Scientist: The target is a Roadblock/LAMTOR2 domain-containing protein from a Planctomycetaceae bacterium: MSSIAQLEETLGEAVTTGKIGTVVSIRALLHLPGEQADLETAASVVLGLAGRLIGSDSGSLVTRGQESGRQLNLLVGLDVGGILSVSVTRGSSSQVELVLVVVGNHGVIRLEGAELAEEMGLSEESFAGPDDSWLERISGSVNTGTS

The starting minibinder is: SVEELREMVEKLARMMNKVRKKYGVPAEYTLEFVQGFIEDYVRQNGIKNLPFVVEIDEDGNLILKDV

This is the structural model for those sequences.
Amino acid sequence: MSSIAQLEETLGEAVTTGKIGTVVSIRALLHLPGEQADLETAASVVLGLAGRLIGSDSGSLVTRGQESGRQLNLLVGLDVGGILSVSVTRGSSSQVELVLVVVGNHGVIRLEGAELAEEMGLSEESFAGPDDSWLERISGSVNTGTS
Amino acid sequence: SVEELREMVEKLARMMNKVRKKYGVPAEYTLEFVQGFIEDYVRQNGIKNLPFVVEIDEDGNLILKDV
């Protein structure tokens, strides 16, 4: 089982145990230690995970990159009415850091920190296998959405 | 940039207001979500002074107010 699959299973169990109701929005912050980390690929992985958790990947996408190239911010308005918010940053930490906030209509689950990444065995490699559908959309949005 | 952040926050607030109404999400959860997004952006982009705040109005909707 990949580290992303393990994280996804753990999140699914947390949603059920926490009794947060219907998952309606997810906010994610991902820090990658590599100065050359592929932010678009990593963002696609996070969006893939979040979309599977909420049960939808259809909607609008807004992408904003930092001029330095060290950060990518993505906002998805799902057709079903939920929201995915993803921020991916590189080169400012010594290890992978992941913050996940899963919002349901009856509660919120917050998973964060280097300890979560260590427990799930997350490394930069865990975010290197793109979700091709999301990656295509992200790449197109970056080319047209940067100001 | 602060201008880009404001634009994204305005869009996010409108979307969260729809989420609140559609799914019955408590307004404070929507505020926390938007504030978390802002805090992440501010930290990652080195913004020192944000010229607006997000609040919940009398109807439970998120609004931006200049400061």

Colleague: The structures and binding changes are all computed predictions, not measurements.

Scientist: The first trial gives the binder serine in place of Glu7, histidine in place of Val19, glutamine in place of Phe33 and tryptophan in place of Phe37. Good or bad for predicted binding?

Colleague: Very bad, in the model. Originally, Glu7 forms a salt bridge with target Arg64, while Val19 and Phe33 pack around target Ile83. Losing charge pairing and hydrophobic packing may hurt, but the variant has no reliable placement, and no single mutation can be blamed. The starting design remains our reference.

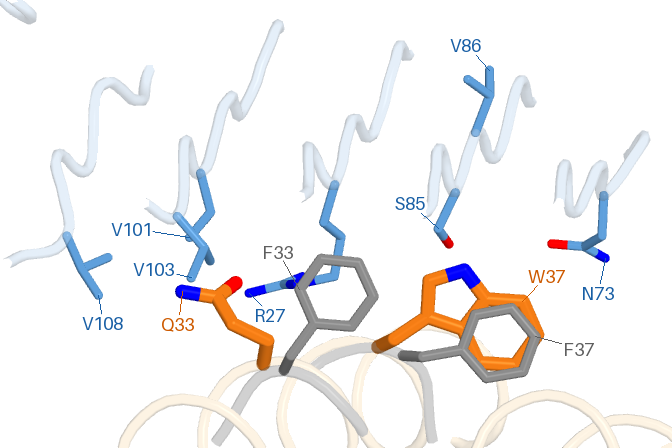
Glutamine in place of Phe33 and tryptophan in place of Phe37, overlaid on the earlier pose near target Arg27, Ser85 and Val103, with old side chains gray, new ones orange and target residues blue. Throughout, dashed lines are the polar contacts of just the one model drawn; the text goes by what most predictions agree on, which may be fewer bonds.

Scientist: How does asparagine in place of Gln44 rank against the reference?

Colleague: They look equivalent in the model, so the reference stays. This second-helix residue trades hydrogen bonds with target His31 and Thr89 for a backbone hydrogen bond with target Gln66, perhaps an even exchange.

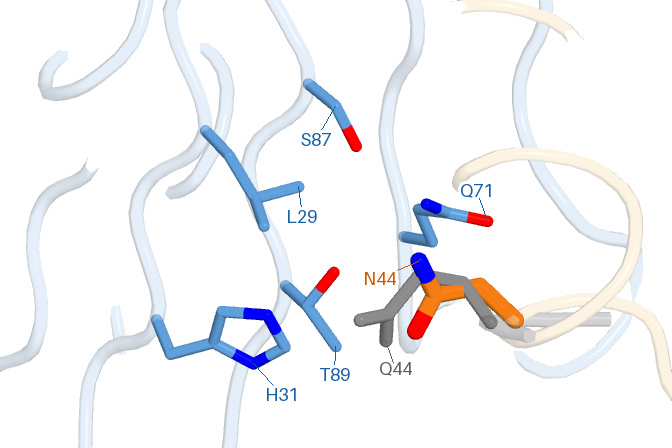
Asparagine in place of Gln44, near target His31, Gln71 and Thr89.

Scientist: What happens with phenylalanine in place of Met15?

Colleague: Predicted binding decreases. Methionine, on the first helix, rests against target Ile83. A rigid ring may fit less easily, though the variant's position is too uncertain to tell.

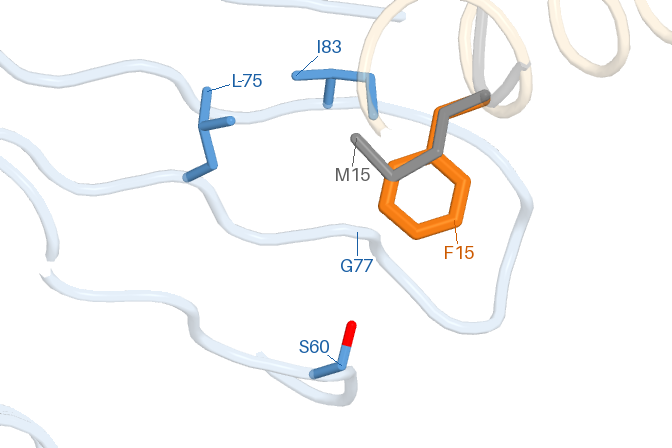
Phenylalanine in place of Met15, near target Leu75 and Ile83.

Scientist: Is leucine in place of Lys11 good or bad?

Colleague: Very good, by prediction, and it becomes the reference. Both side chains reach from the first helix to target Val62, but leucine probably suits that nonpolar surface better because it carries no charge. Elsewhere, binder Glu4 gains contact with target Arg64.

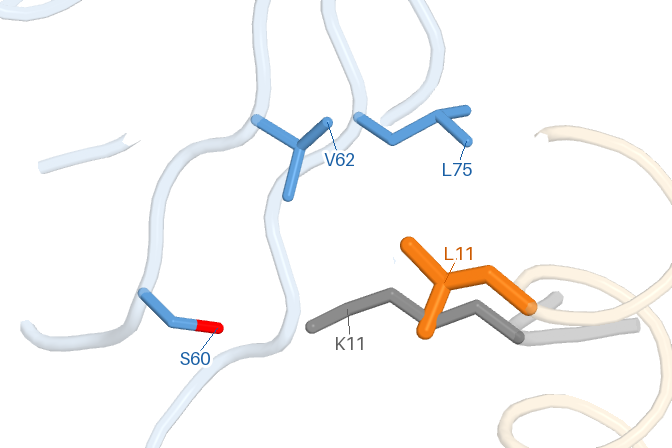
Leucine in place of Lys11, near target Val62 and Leu75.

Scientist: Which is predicted to bind more strongly, the reference or a variant with aspartate in place of Glu4, tryptophan in place of Leu12 and aspartate in place of Gln44?

Colleague: The reference, in the model. Asp4 only grazes target Arg64, and Asp44 swaps packing against target Thr89 for a hydrogen bond to target His31. Trp12 reaches target Ser85 instead of Ile83, while binder Phe33 loses both. That suggests crowding, though the mutations aren't separated.

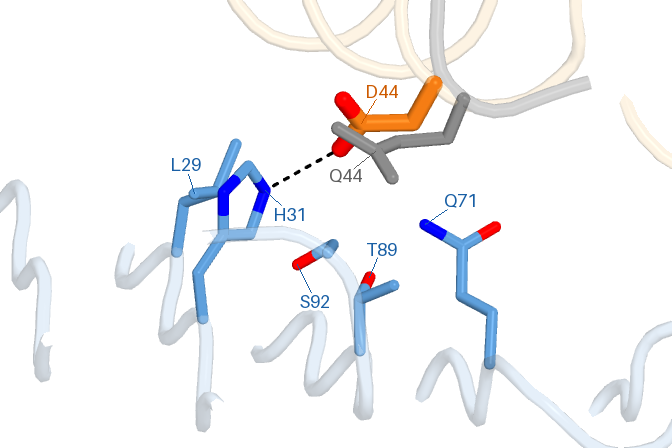
Aspartate in place of Gln44, near target His31 and Thr89.

Scientist: Suppose I introduce isoleucine in place of Tyr23. What happens?

Colleague: Predicted binding falls sharply. This first-helix position still touches target Val24 and Gly81, but loses hydrogen bonds with target Val80 and Asn105. Those bonds needn't be the cause: branched isoleucine may simply fill the space less well than a flat ring.

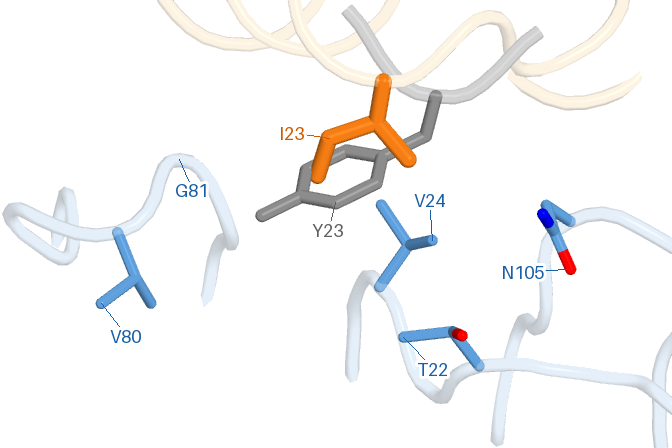
Isoleucine in place of Tyr23, near target Val24, Val80 and Asn105.

Scientist: Good or bad: leucine in place of Met16, isoleucine in place of Phe37 and tyrosine in place of Asp40?

Colleague: Bad, according to the prediction. Leu16 keeps the contact with target Ile83, and Ile37 packs against target Arg27. Tyr40 gives up a salt bridge to that arginine for hydrogen bonds with target Leu30 and Thr89. These contacts don't clearly explain the decline.

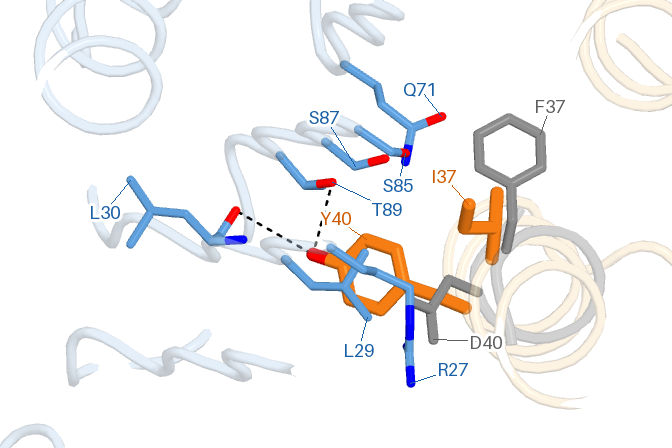
Tyrosine in place of Asp40 and isoleucine in place of Phe37, near target Arg27, Leu29 and Thr89.

Scientist: Rank proline in place of Glu3, phenylalanine in place of Tyr23 and valine in place of Leu62 against the reference.

Colleague: The variant is predicted to bind more strongly and becomes the reference. Binder positions 3 and 62 have no lasting target contact before or after. Phe23 retains packing against target Val24 and Gly81 and loses the same hydrogen bonds isoleucine does. That suggests the ring matters more than the bonds, although the gain belongs to the mutations together.

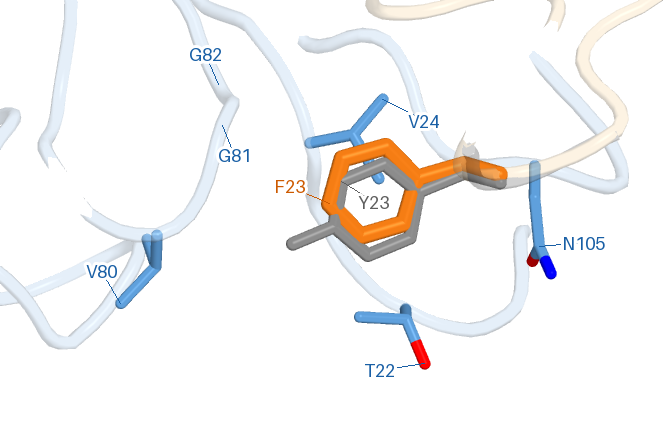
Phenylalanine in place of Tyr23, near target Val24 and Gly81.

Scientist: What happens with aspartate in place of both Glu7 and Leu12, plus phenylalanine in place of Lys22?

Colleague: Modelled binding drops steeply. Asp7 keeps the salt bridge to target Arg64, but Phe22 loses lysine's hydrogen bond to the backbone of target Val80. Asp12 leaves target Leu75 and Ile83 to pair with target Arg27. A salt bridge may not repay the cost of putting charge in a hydrophobic patch.

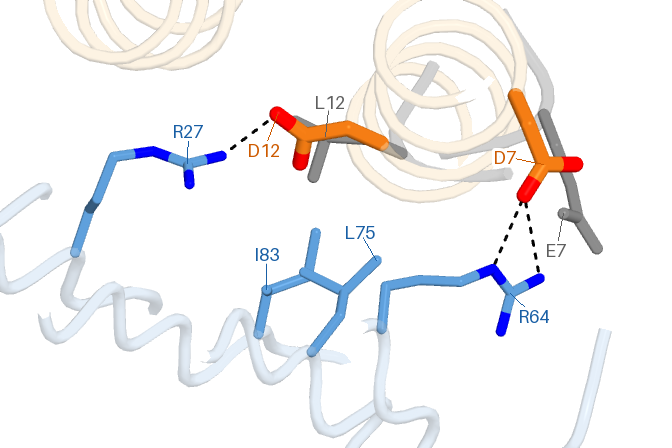
Aspartate in place of Leu12 and Glu7, near target Arg27, Arg64, Leu75 and Ile83.

Scientist: Is leucine in place of Tyr29 good or bad?

Colleague: Bad, in the model. On the second helix, tyrosine covers target Val103, His106, Gly107 and Val108, while leucine reaches only Gly107 and Val108. The lost coverage may matter when nothing makes up for it.

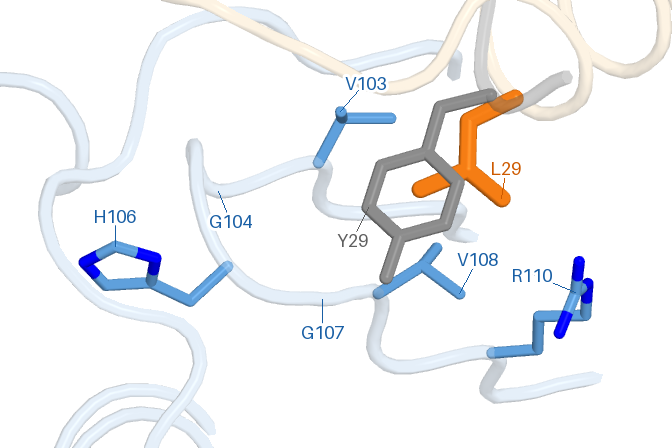
Leucine in place of Tyr29, near target Val103, His106 and Val108.

Scientist: How does aspartate in place of Gln44 rank on its own?

Colleague: It appears stronger in the prediction and becomes the reference. It keeps the hydrogen bond and packing with target His31 while dropping target Thr89. A carboxylate may be a better partner for that histidine. So the earlier setback involving Asp44 probably comes from the accompanying mutations.

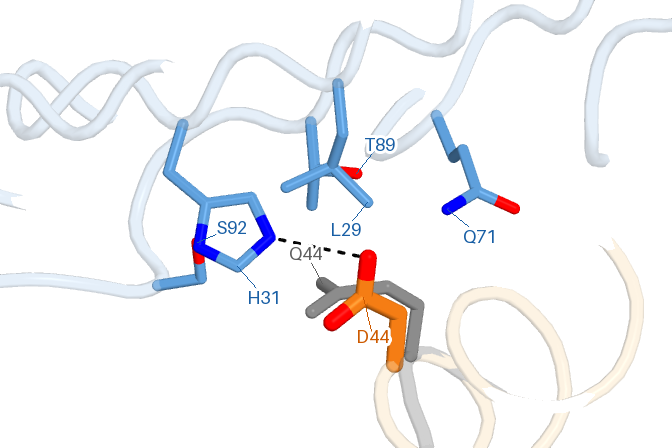
Aspartate in place of Gln44, near target His31, Gln71 and Thr89.

Scientist: What if I introduce asparagine in place of Asp40?

Colleague: Predicted binding stays put, as does the reference. Packing against target Leu29 survives while the salt bridge to target Arg27 disappears, so that bridge seems to add little.

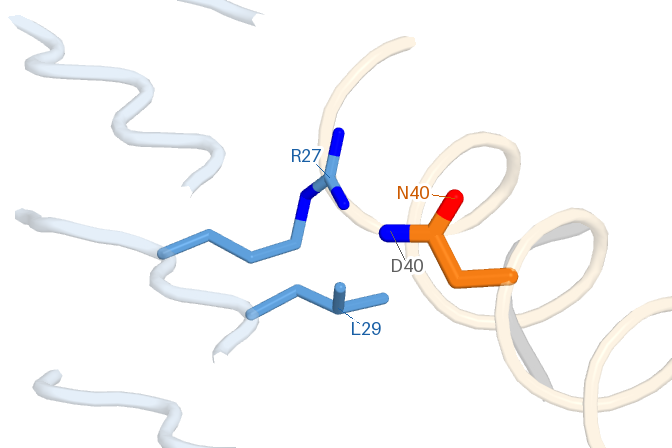
Asparagine in place of Asp40, near target Arg27 and Leu29.

Scientist: Good or bad: tyrosine in place of Met16?

Colleague: Bad, as modelled. It keeps the contact with target Ile83 and adds a hydrogen bond to target Ser25, but binder Gly36 loses its backbone hydrogen bond with target Arg27. Extra bulk on the first helix may disturb how the second sits.

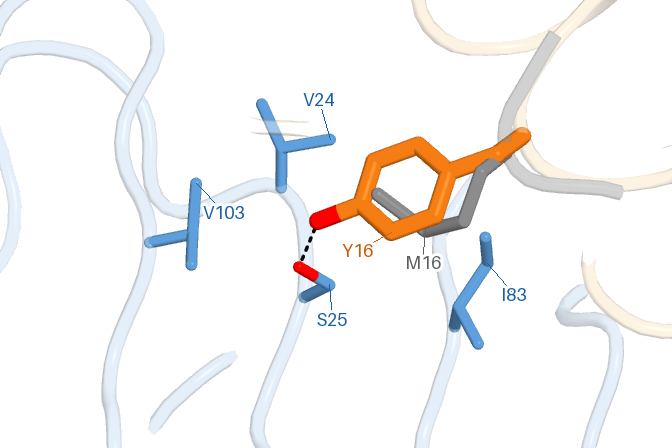
Tyrosine in place of Met16, near target Ser25 and Ile83.

Scientist: Which has stronger predicted binding, the reference or a variant with arginine in place of Lys22, aspartate in place of Tyr29 and glycine in place of Glu32?

Colleague: Neither; they look equivalent in the model, and the reference stands. Arg22 keeps the bond to target Val80 and adds packing against target Gly81. Asp29 retains only target Val108, and Gly32 forfeits a salt bridge to target Arg110. Gains and losses may cancel.

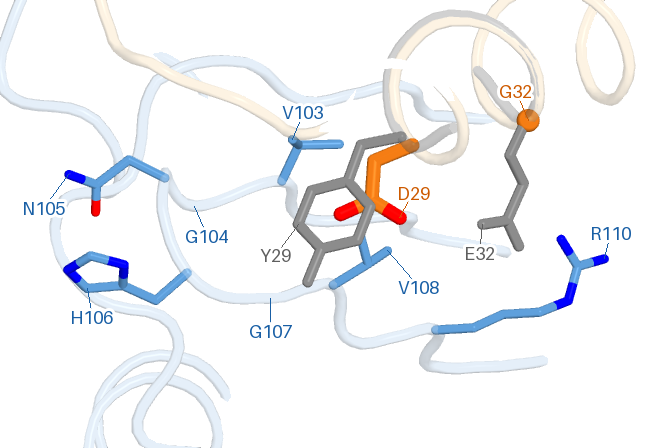
Aspartate in place of Tyr29 and glycine in place of Glu32, near target Val108 and Arg110.

Scientist: What happens with phenylalanine in place of Met15, histidine in place of Phe33 and tyrosine in place of Phe37?

Colleague: Binding is expected to decrease. His33 forms a hydrogen bond with target Ser25 but loses phenylalanine's packing against target Ile26, Ile83, Ser85 and Val103. Position 37 still only brushes the target. Phe15 adds contact with target Leu75 and Gly77, yet is unfavorable alone in the earlier trial, so histidine may not be solely responsible.

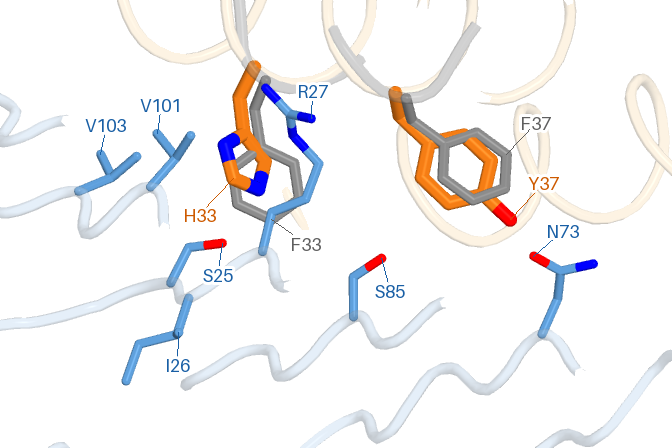
Histidine in place of Phe33 and tyrosine in place of Phe37, near target Ser25, Arg27 and Ser85.

Scientist: Good or bad: valine in place of Glu4, arginine in place of Lys22, aspartate in place of Tyr29 and tyrosine in place of Gly36?

Colleague: Good, by prediction, and all are kept. Val4 packs against target Arg64. Tyr36 exchanges glycine's backbone hydrogen bond with target Arg27 for packing against target Val101 and Arg110, while binder Glu32 loses its salt bridge. Arg22 and Asp29 repeat their contacts from the neutral trial, so the new packing plausibly helps, though no mutation is isolated.

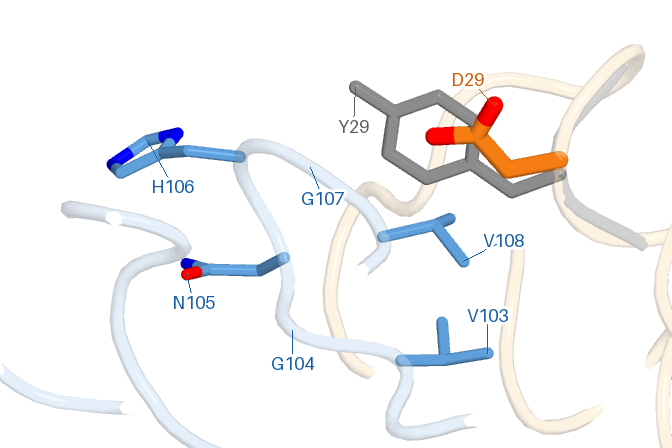
Aspartate in place of Tyr29, near target His106, Gly107 and Val108.

Scientist: Which design is best overall?

Colleague: That one, with a confidently modelled interface and far better predicted binding than the start: SVPVLREMVELLARMMNKVRKRFGVPAEDTLEFVQYFIEDYVRDNGIKNLPFVVEIDEDGNVILKDV

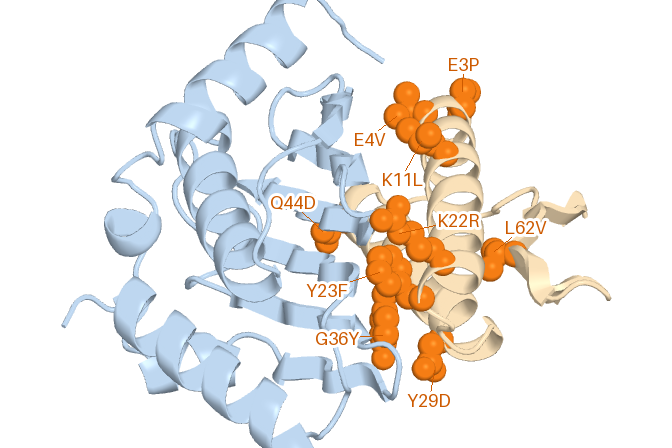
The final complex, with the target pale blue, the binder pale orange and side chains that differ from the start as orange spheres.

Scientist: So what does this target want from a binder?

Colleague: The predictions favor two helices laying nonpolar side chains across its strands. On the first, Leu11 against target Val62 and Leu75 is the clearest gain. Binder Leu12, Met15, Met16 and Val19 cover the patch around target Leu75 and Ile83, and position 23 seems to need an aromatic ring beside target Val24. Lysine or arginine at 22 can bond to the target's backbone.

On the second helix, they favor keeping Phe33 broadly packed and placing Asp44 beside target His31. Tyr36 may usefully extend the packing. Position 40 accepts aspartate or asparagine, while at 29 leucine hurts and aspartate is tolerated alongside other mutations.

They argue against rings at binder positions 15 and 16 and isoleucine at 23. Less certainly, since those mutations come in groups, they disfavor charge or extra bulk at 12 and polar residues at 33.